Engineer: What surface does this antibody Fv cover?

Analyst: It covers a helix and the neighbouring loops and strand of a nucleotide-binding universal stress UspA family protein from Helcobacillus. All structures and binding outcomes here are computed and await experimental testing.

Engineer: The target sequence is: MSIVVGYIPTAEGDAALGAALAWAESSGSSVVIANLQRGSSPDPRHATADQLESARARGTEAGLSVAVRTVQVPEDVSTSTGLIRLVEEEGADALTIGVRRNREFAPHLLGSTVQHILLDAPCDVLVA

The starting Fv, our first baseline, is: VH: QVQLQHSGGGLEQPGGSLRISCAASGFAFSTNIMSWVRQAPGKGLQWVSTIIAAIDETHYADSVRGRFTVSRDTSKNMVYLQMNSLRVEDTALYYCVKLVRQIYFWGQGTLVTVSS VL: DIQMTQSPATLSVSPGETVTLSCRASQSVDKYLAWYRHKAGQAPMILVSGGSNRVSGAPARFSGSGYGTEFTLTITSLQSEDFAVYYCLQYYLFLGTFGQGTKVEVK

Backbone model:
Amino acid sequence: MSIVVGYIPTAEGDAALGAALAWAESSGSSVVIANLQRGSSPDPRHATADQLESARARGTEAGLSVAVRTVQVPEDVSTSTGLIRLVEEEGADALTIGVRRNREFAPHLLGSTVQHILLDAPCDVLVA
Amino acid sequence: QVQLQHSGGGLEQPGGSLRISCAASGFAFSTNIMSWVRQAPGKGLQWVSTIIAAIDETHYADSVRGRFTVSRDTSKNMVYLQMNSLRVEDTALYYCVKLVRQIYFWGQGTLVTVSS
Amino acid sequence: DIQMTQSPATLSVSPGETVTLSCRASQSVDKYLAWYRHKAGQAPMILVSGGSNRVSGAPARFSGSGYGTEFTLTITSLQSEDFAVYYCLQYYLFLGTFGQGTKVEVK
């Protein structure tokens, strides 16, 4: 059993990681931290090596099996497509992602990435 | 392969209440999108309600809003439709369906009849 | 609030013919459009999802195409079981809506 986390070093990404770790602990699953990087240029929004190790350490300090996968996504491929492909390659049973929610409720405000993942992912999805 | 087992249904009088349910096997409901669809005698298919487990949201067709409530029990892989203030026009065969990547109708649905 | 309009409402054809059914959305539904065949006395059968992806178990004679607001279902070499009502369903934004149906009947 494995759970993939779509990770970015933000409050939303950390919430998604926390949800994945809690799920893994209760289910006896391993965790794969997905670090997707679009394009070839450095981007300050990408996780640093230290941030990725800190994220991994949260899980290993809790006694969980945690791996990090850094995947380069071509600029003409959406982040959601890249994440779905990684879930397929890992044969993952679940995926967690973080989203910043507007206080106004409306499903059409979730953004195209979250909608794509919720409609097309081949596994359970948890939005934190 | 995904299978959806319906239960509940039956005959009720106008103004009455009834709960129908759907049990899933072959996948978990906890983060999935599930819907209820109905077909009245001699009519087309009508969307009734959706529960979006991932964001804990529910949506309803105007004709049932305020009267029907969709809910789920993730520990039992169950989705429910509570139907209150039933009307004759709610008479239909009710299906639960998964509205994501792999949309399926399983079994024969469950019949709800509302008549005096 | 997405409205789905199917055309034609009724199609009278002979077995073995090839037909194309249309479905139009009032606003873009991206690729999130499914096609169903519904024979009287049976549960609806999904044929196509995601606009063009024939579902496992659906006969190869069914093919879907389209994106955004305009979608089609093509049935090659109609069989006796294909005389039925066909529905499109949009599932964009998680708010499903069916078209009113196209009845395919024997000429």

Numbering is sequential along each chain. Is VH A28T/E57T worse at binding than the baseline?

Analyst: No, they're predicted to be comparable, so the baseline stays. In CDR-H1, Thr28 adds a hydroxyl and hydrogen-bonds to target Asp124, which alanine only grazes. In CDR-H2, Thr57 brushes target Pro107, whereas glutamate has no steady partner. VH Arg101 loses its salt bridge to target Glu88, perhaps offsetting the gains.

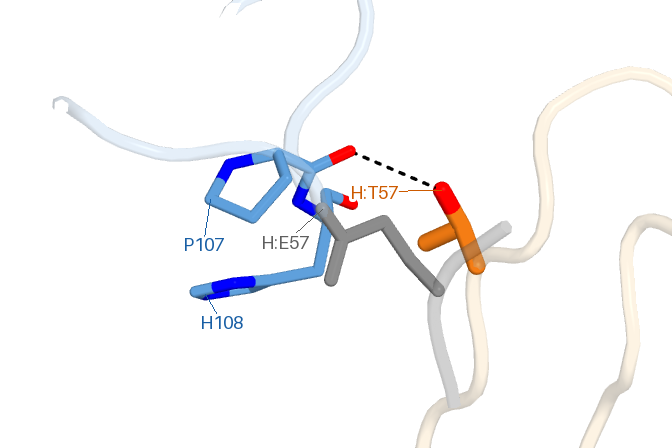
VH E57T is shown with the old side chain gray, the new one orange, and target Pro107 and His108 blue. Throughout, dashed lines are the polar contacts of just the one model drawn; only those that persist from model to model count as bonds in the text.

Engineer: Any binding benefit from VH T31L with VL L93M?

Analyst: No predicted benefit, no harm. VH Leu31 gives up threonine's faint contact with target Asp124. In CDR-L3, methionine rests against target His108 as leucine does, one hydrophobic side chain standing in for another.

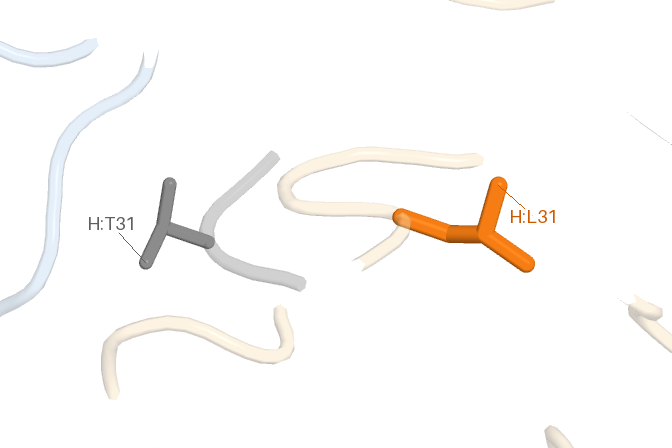
VH T31L is shown with no target residue close enough to draw.

Engineer: True or false: VH I55S/E57H would outperform the baseline.

Analyst: False, the two are expected to tie. VH Ile55 lies against target Arg101, while the smaller serine only skims it and Val99. VH His57 just reaches target Arg100. The pose shifts, bringing VH Phe29 onto target Trp23 but taking VL Tyr92 off target Gln115.

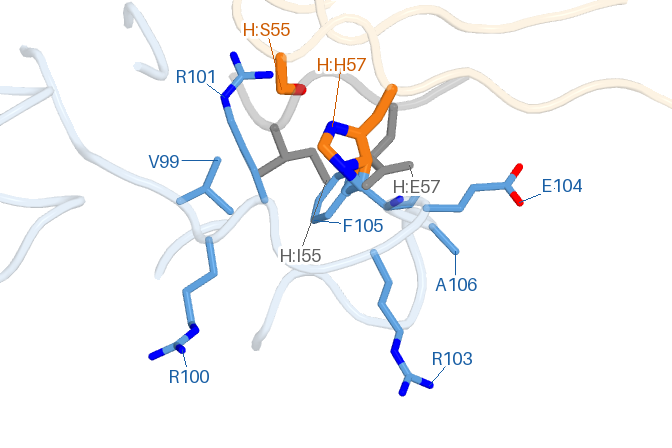
VH I55S/E57H is shown near target Val99, Arg100 and Arg101.

Engineer: Is VH I55T with VL Y32R predicted to bind more strongly?

Analyst: No, it appears comparable. In CDR-L1, Tyr32 contacts target Leu119 and hydrogen-bonds to Asp120; arginine instead meets target His116 and forms a salt bridge to Asp120, while VL Lys31 loses its own. In the shifted pose, VH Thr55 trades target Arg101 for Leu110 and the His108 backbone. These exchanges may balance out.

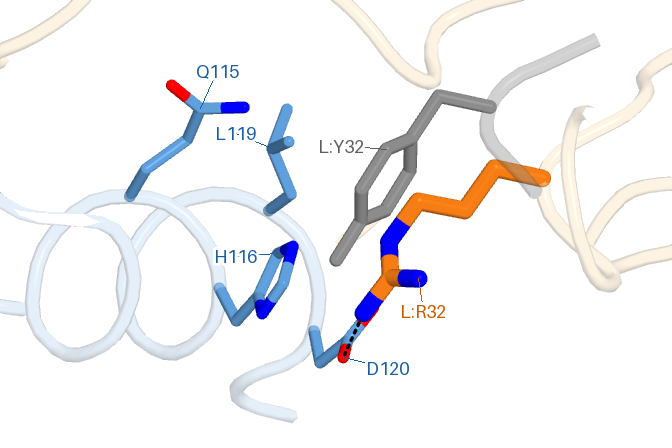
VL Y32R is shown with target Gln115, His116, Leu119 and Asp120.

Engineer: Does VH T31F with VL F94P favour binding or disfavour it?

Analyst: Neither, by the predictions. VH Phe31 finds no steady partner. In CDR-L3, Phe94 covers target Leu110, Gln115, Leu118 and Leu119, whereas proline meets Ser112. The Fv moves, and new VH contacts with target Val99, Leu126 and Val127 may compensate.

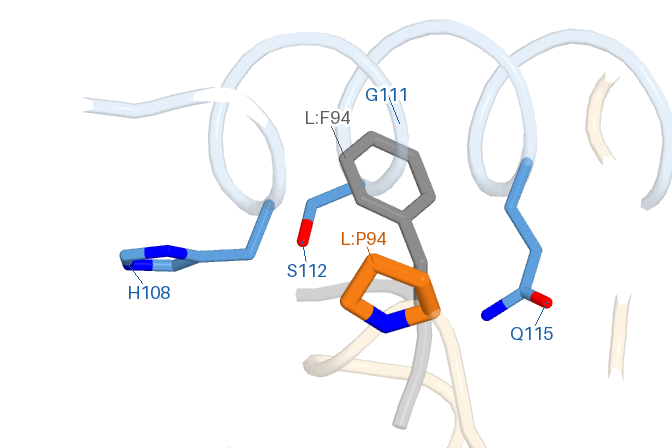
VL F94P is shown with target His108, Gly111, Ser112 and Gln115.

Engineer: Is VH R101S with VL D30E worse than the baseline?

Analyst: No, it's predicted to bind better and becomes the baseline. In CDR-H3, Ser101 gives up the salt bridge to target Glu88 and sits lightly by Leu119, Ala121 and Pro122. VL Glu30, one carbon longer than the unengaged aspartate, hydrogen-bonds to target His116. Either reduced bulk or added reach could be responsible.

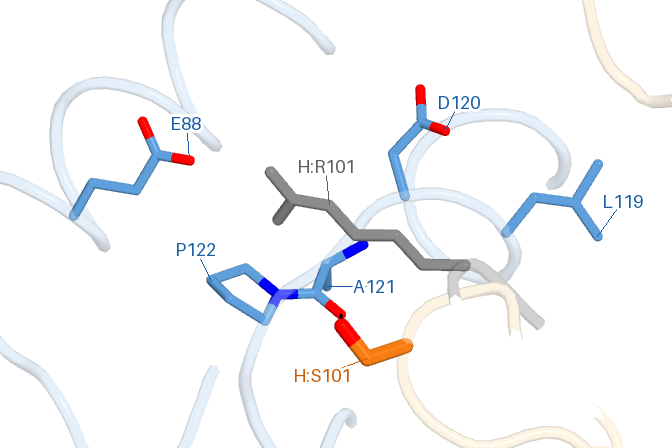
VH R101S is shown with target Glu88 and Leu119 through Pro122.

Engineer: Any benefit from VH I33L with VL Y91W?

Analyst: None, it's a predicted liability. VL Trp91 presses against target Leu119 more fully than tyrosine, but VH Leu33 loses isoleucine's light touch on target Leu118 and Leu119. The pose shifts, perhaps to accommodate the larger ring or the altered branching.

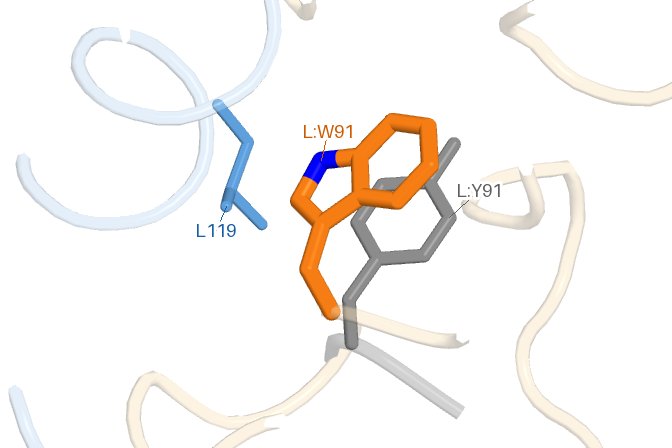
VL Y91W is shown beside target Leu119.

Engineer: True or false: VH N32D/Q102R would outperform the baseline.

Analyst: False, it's expected to underperform. VH Gln102 hydrogen-bonds to target Asp120; arginine bonds to that residue's backbone and adds a salt bridge to target Glu88. But VH Asp32 loses asparagine's faint contacts with target Asp124 and Val125, possibly through charge repulsion. The pose shifts, and CDR-L1 lets go of target His116.

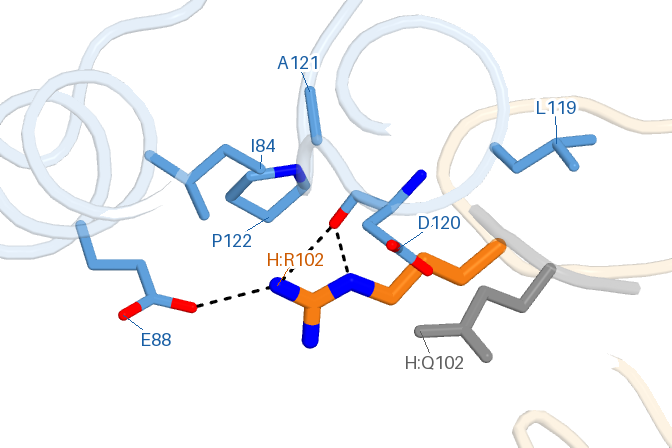
VH Q102R is shown near target Glu88, Asp120 and Pro122.

Engineer: Is VH Q102G with VL Y92L predicted to bind more strongly?

Analyst: Yes, it appears to, and this candidate becomes the baseline. VH Gly102 trades glutamine's contacts with target Asp120 for a backbone-to-backbone hydrogen bond with Leu119, and VH Ser101 gains another with target Ala121. Lacking a side chain, glycine may let the loop settle closer. VL Leu92 keeps the backbone bond to target Gln115, and its contribution can't be separated.

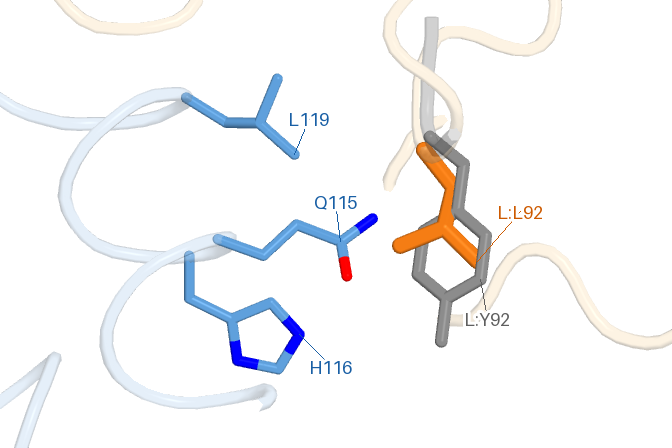
VL Y92L is shown with target Gln115, His116 and Leu119.

Engineer: Does VL Y32D/L93G favour binding or disfavour it?

Analyst: It strongly disfavours predicted binding. No reliable pose emerges, so I can only infer why. VL Tyr32 spans target His116, Leu119 and Asp120; aspartate removes that ring and would put negative charge near Asp120. VL Leu93 only grazes target Gln115, but glycine could loosen its loop.

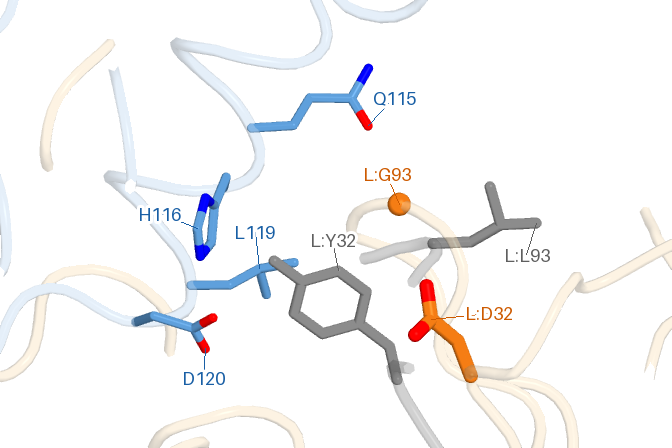
VL Y32D/L93G is shown with target Gln115, His116, Leu119 and Asp120.

Engineer: Is VL E30D/K31S worse than the baseline?

Analyst: Yes, far worse in the predictions, with no trustworthy placement. In the baseline, VL Glu30 hydrogen-bonds to target His116, and VL Lys31 pairs with target Asp120. Shortening one and neutralising the other plausibly breaks both links.

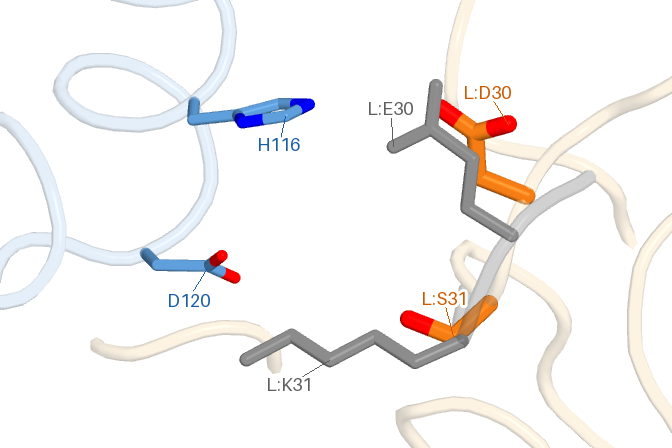
VL E30D/K31S is shown with target His116 and Asp120.

Engineer: Any benefit from VL L92N/F94L?

Analyst: None, it's a large predicted liability. VL Asn92 retains the backbone bond to target Gln115. VL Leu94 meets target Gln115 and Leu119 but loses phenylalanine's reach to Leu110 and Leu118, and VH Ile55 also leaves target Leu118. Poorer coverage of these leucines is a plausible cause.

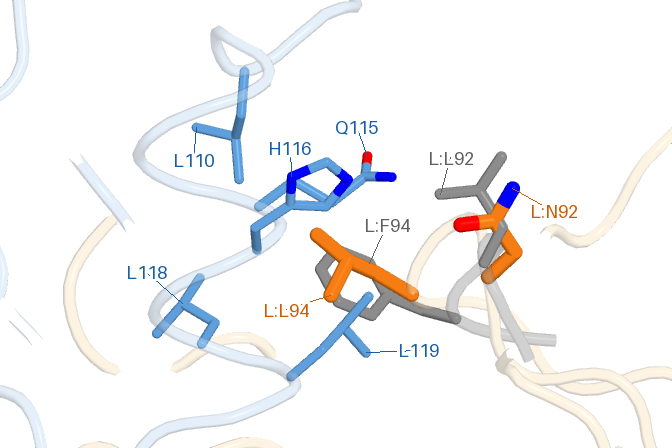
VL L92N/F94L is shown near target Leu110, Gln115, Leu118 and Leu119.

Engineer: True or false: VH I55V/L99R would outperform the baseline.

Analyst: False, it's expected to fall far short. VH Ile55 touches target Leu110, Leu118 and Val127; the shorter valine keeps only Leu110. In CDR-H3, Arg99 keeps leucine's contact with target Leu119 and bonds to its backbone, but brings charge to a hydrophobic spot. The pose shifts, and VH Ser101 and Gly102 lose their backbone pairing.

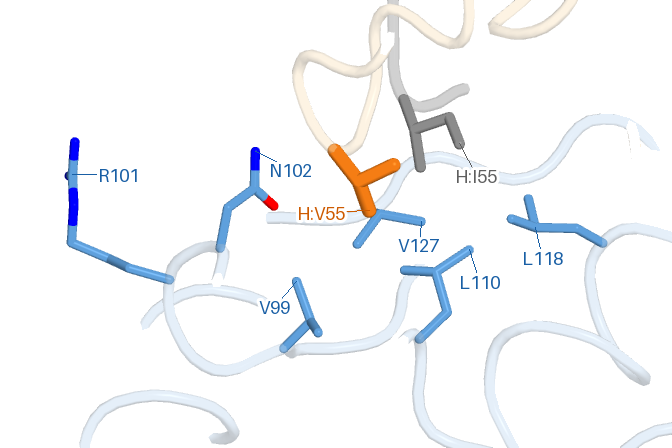
VH I55V is shown near target Leu110, Leu118 and Val127.

Engineer: Is VH L99I with VL F94I predicted to bind more strongly?

Analyst: No, it appears to bind much more weakly. VH Ile99 loses target Leu119, and VL Ile94 keeps target Leu110 but misses Leu118 and Leu119 as the pose moves. Both replacements are hydrophobic, which suggests that shape matters too.

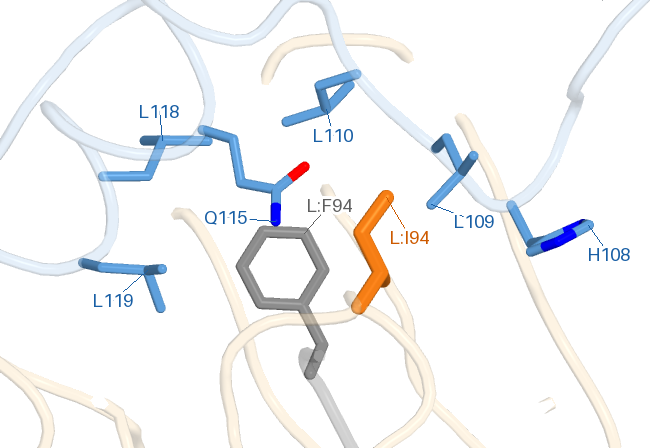
VL F94I is shown near target Leu110, Gln115, Leu118 and Leu119.

Engineer: Does VH L99I with VL L92F favour binding or disfavour it?

Analyst: It heavily disfavours modelled binding. VL Phe92 preserves the backbone bond to target Gln115, but VH Ile99 again loses target Leu119, and VH Ile55 slips off target Leu118 and Val127. Isoleucine's branching near the backbone may fit poorly at VH 99, though neither candidate tests it alone.

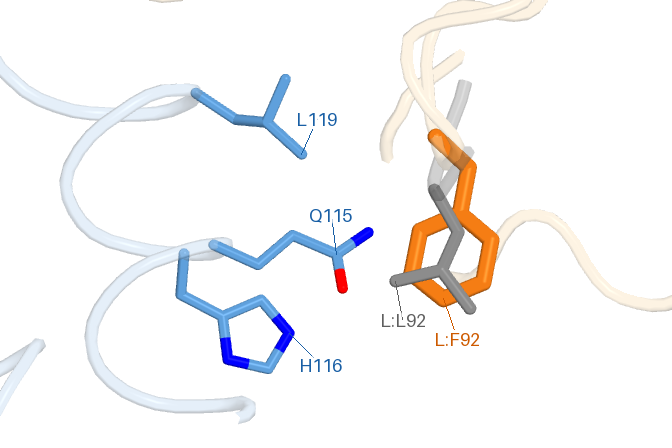
VL L92F is shown with target Gln115, His116 and Leu119.

Engineer: Is VL Y91F/L93S worse than the baseline?

Analyst: No, it's predicted to be better, and both replacements stay. VL Phe91 drops a hydroxyl and still grazes target Leu119; the small, polar VL Ser93 still grazes target Gln115. These local contacts don't explain the gain. Farther away, VH Phe29 settles against target Asp93 and Asp124, and the VH Ser30 backbone bonds to Asp124, so the effect may be indirect.

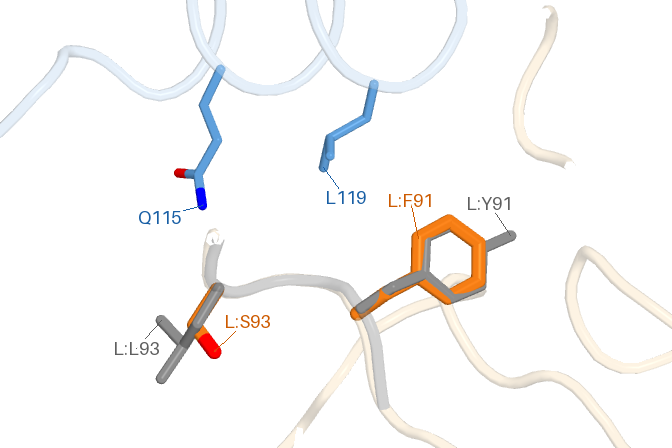
VL Y91F/L93S is shown with target Gln115 and Leu119.

Engineer: Which design comes out best?

Analyst: That one, with predicted binding far better than the start and a confidently modelled interface. It carries VH R101S/Q102G and VL D30E/Y91F/Y92L/L93S: VH: QVQLQHSGGGLEQPGGSLRISCAASGFAFSTNIMSWVRQAPGKGLQWVSTIIAAIDETHYADSVRGRFTVSRDTSKNMVYLQMNSLRVEDTALYYCVKLVSGIYFWGQGTLVTVSS VL: DIQMTQSPATLSVSPGETVTLSCRASQSVEKYLAWYRHKAGQAPMILVSGGSNRVSGAPARFSGSGYGTEFTLTITSLQSEDFAVYYCLQFLSFLGTFGQGTKVEVK

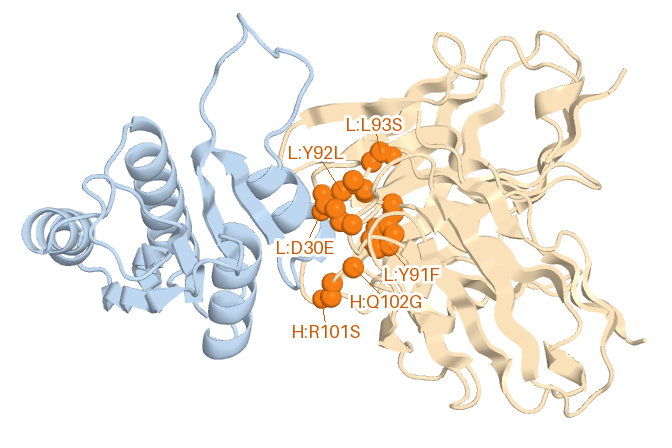
The final complex is shown with the target pale blue, the binder pale orange, and side chains that differ from the start as orange spheres.

Engineer: So what does this target want from a binder?

Analyst: The predictions favour well-fitted hydrophobic cover for target Leu110, Leu118, Leu119 and Val127, supplied by VH Ile33, Ile55 and Leu99 and VL Phe94. At target His116 and Asp120, they favour the reach of VL Glu30, the positive charge of VL Lys31, and the ring and hydroxyl of VL Tyr32. Small residues at VH 101 and 102 suit backbone pairing, while the VL Leu92 backbone holds target Gln115, and VH Phe29 and Ser30 engage target Asp124.

They argue against arginine at VH 99 or 102, aspartate at position 32 of either chain, and trimming or rebranching the hydrophobic side chains once the fit is established, although the starting design tolerates changes at VH 55 and VL 94. Because the replacements come in pairs, each single-position preference remains an inference.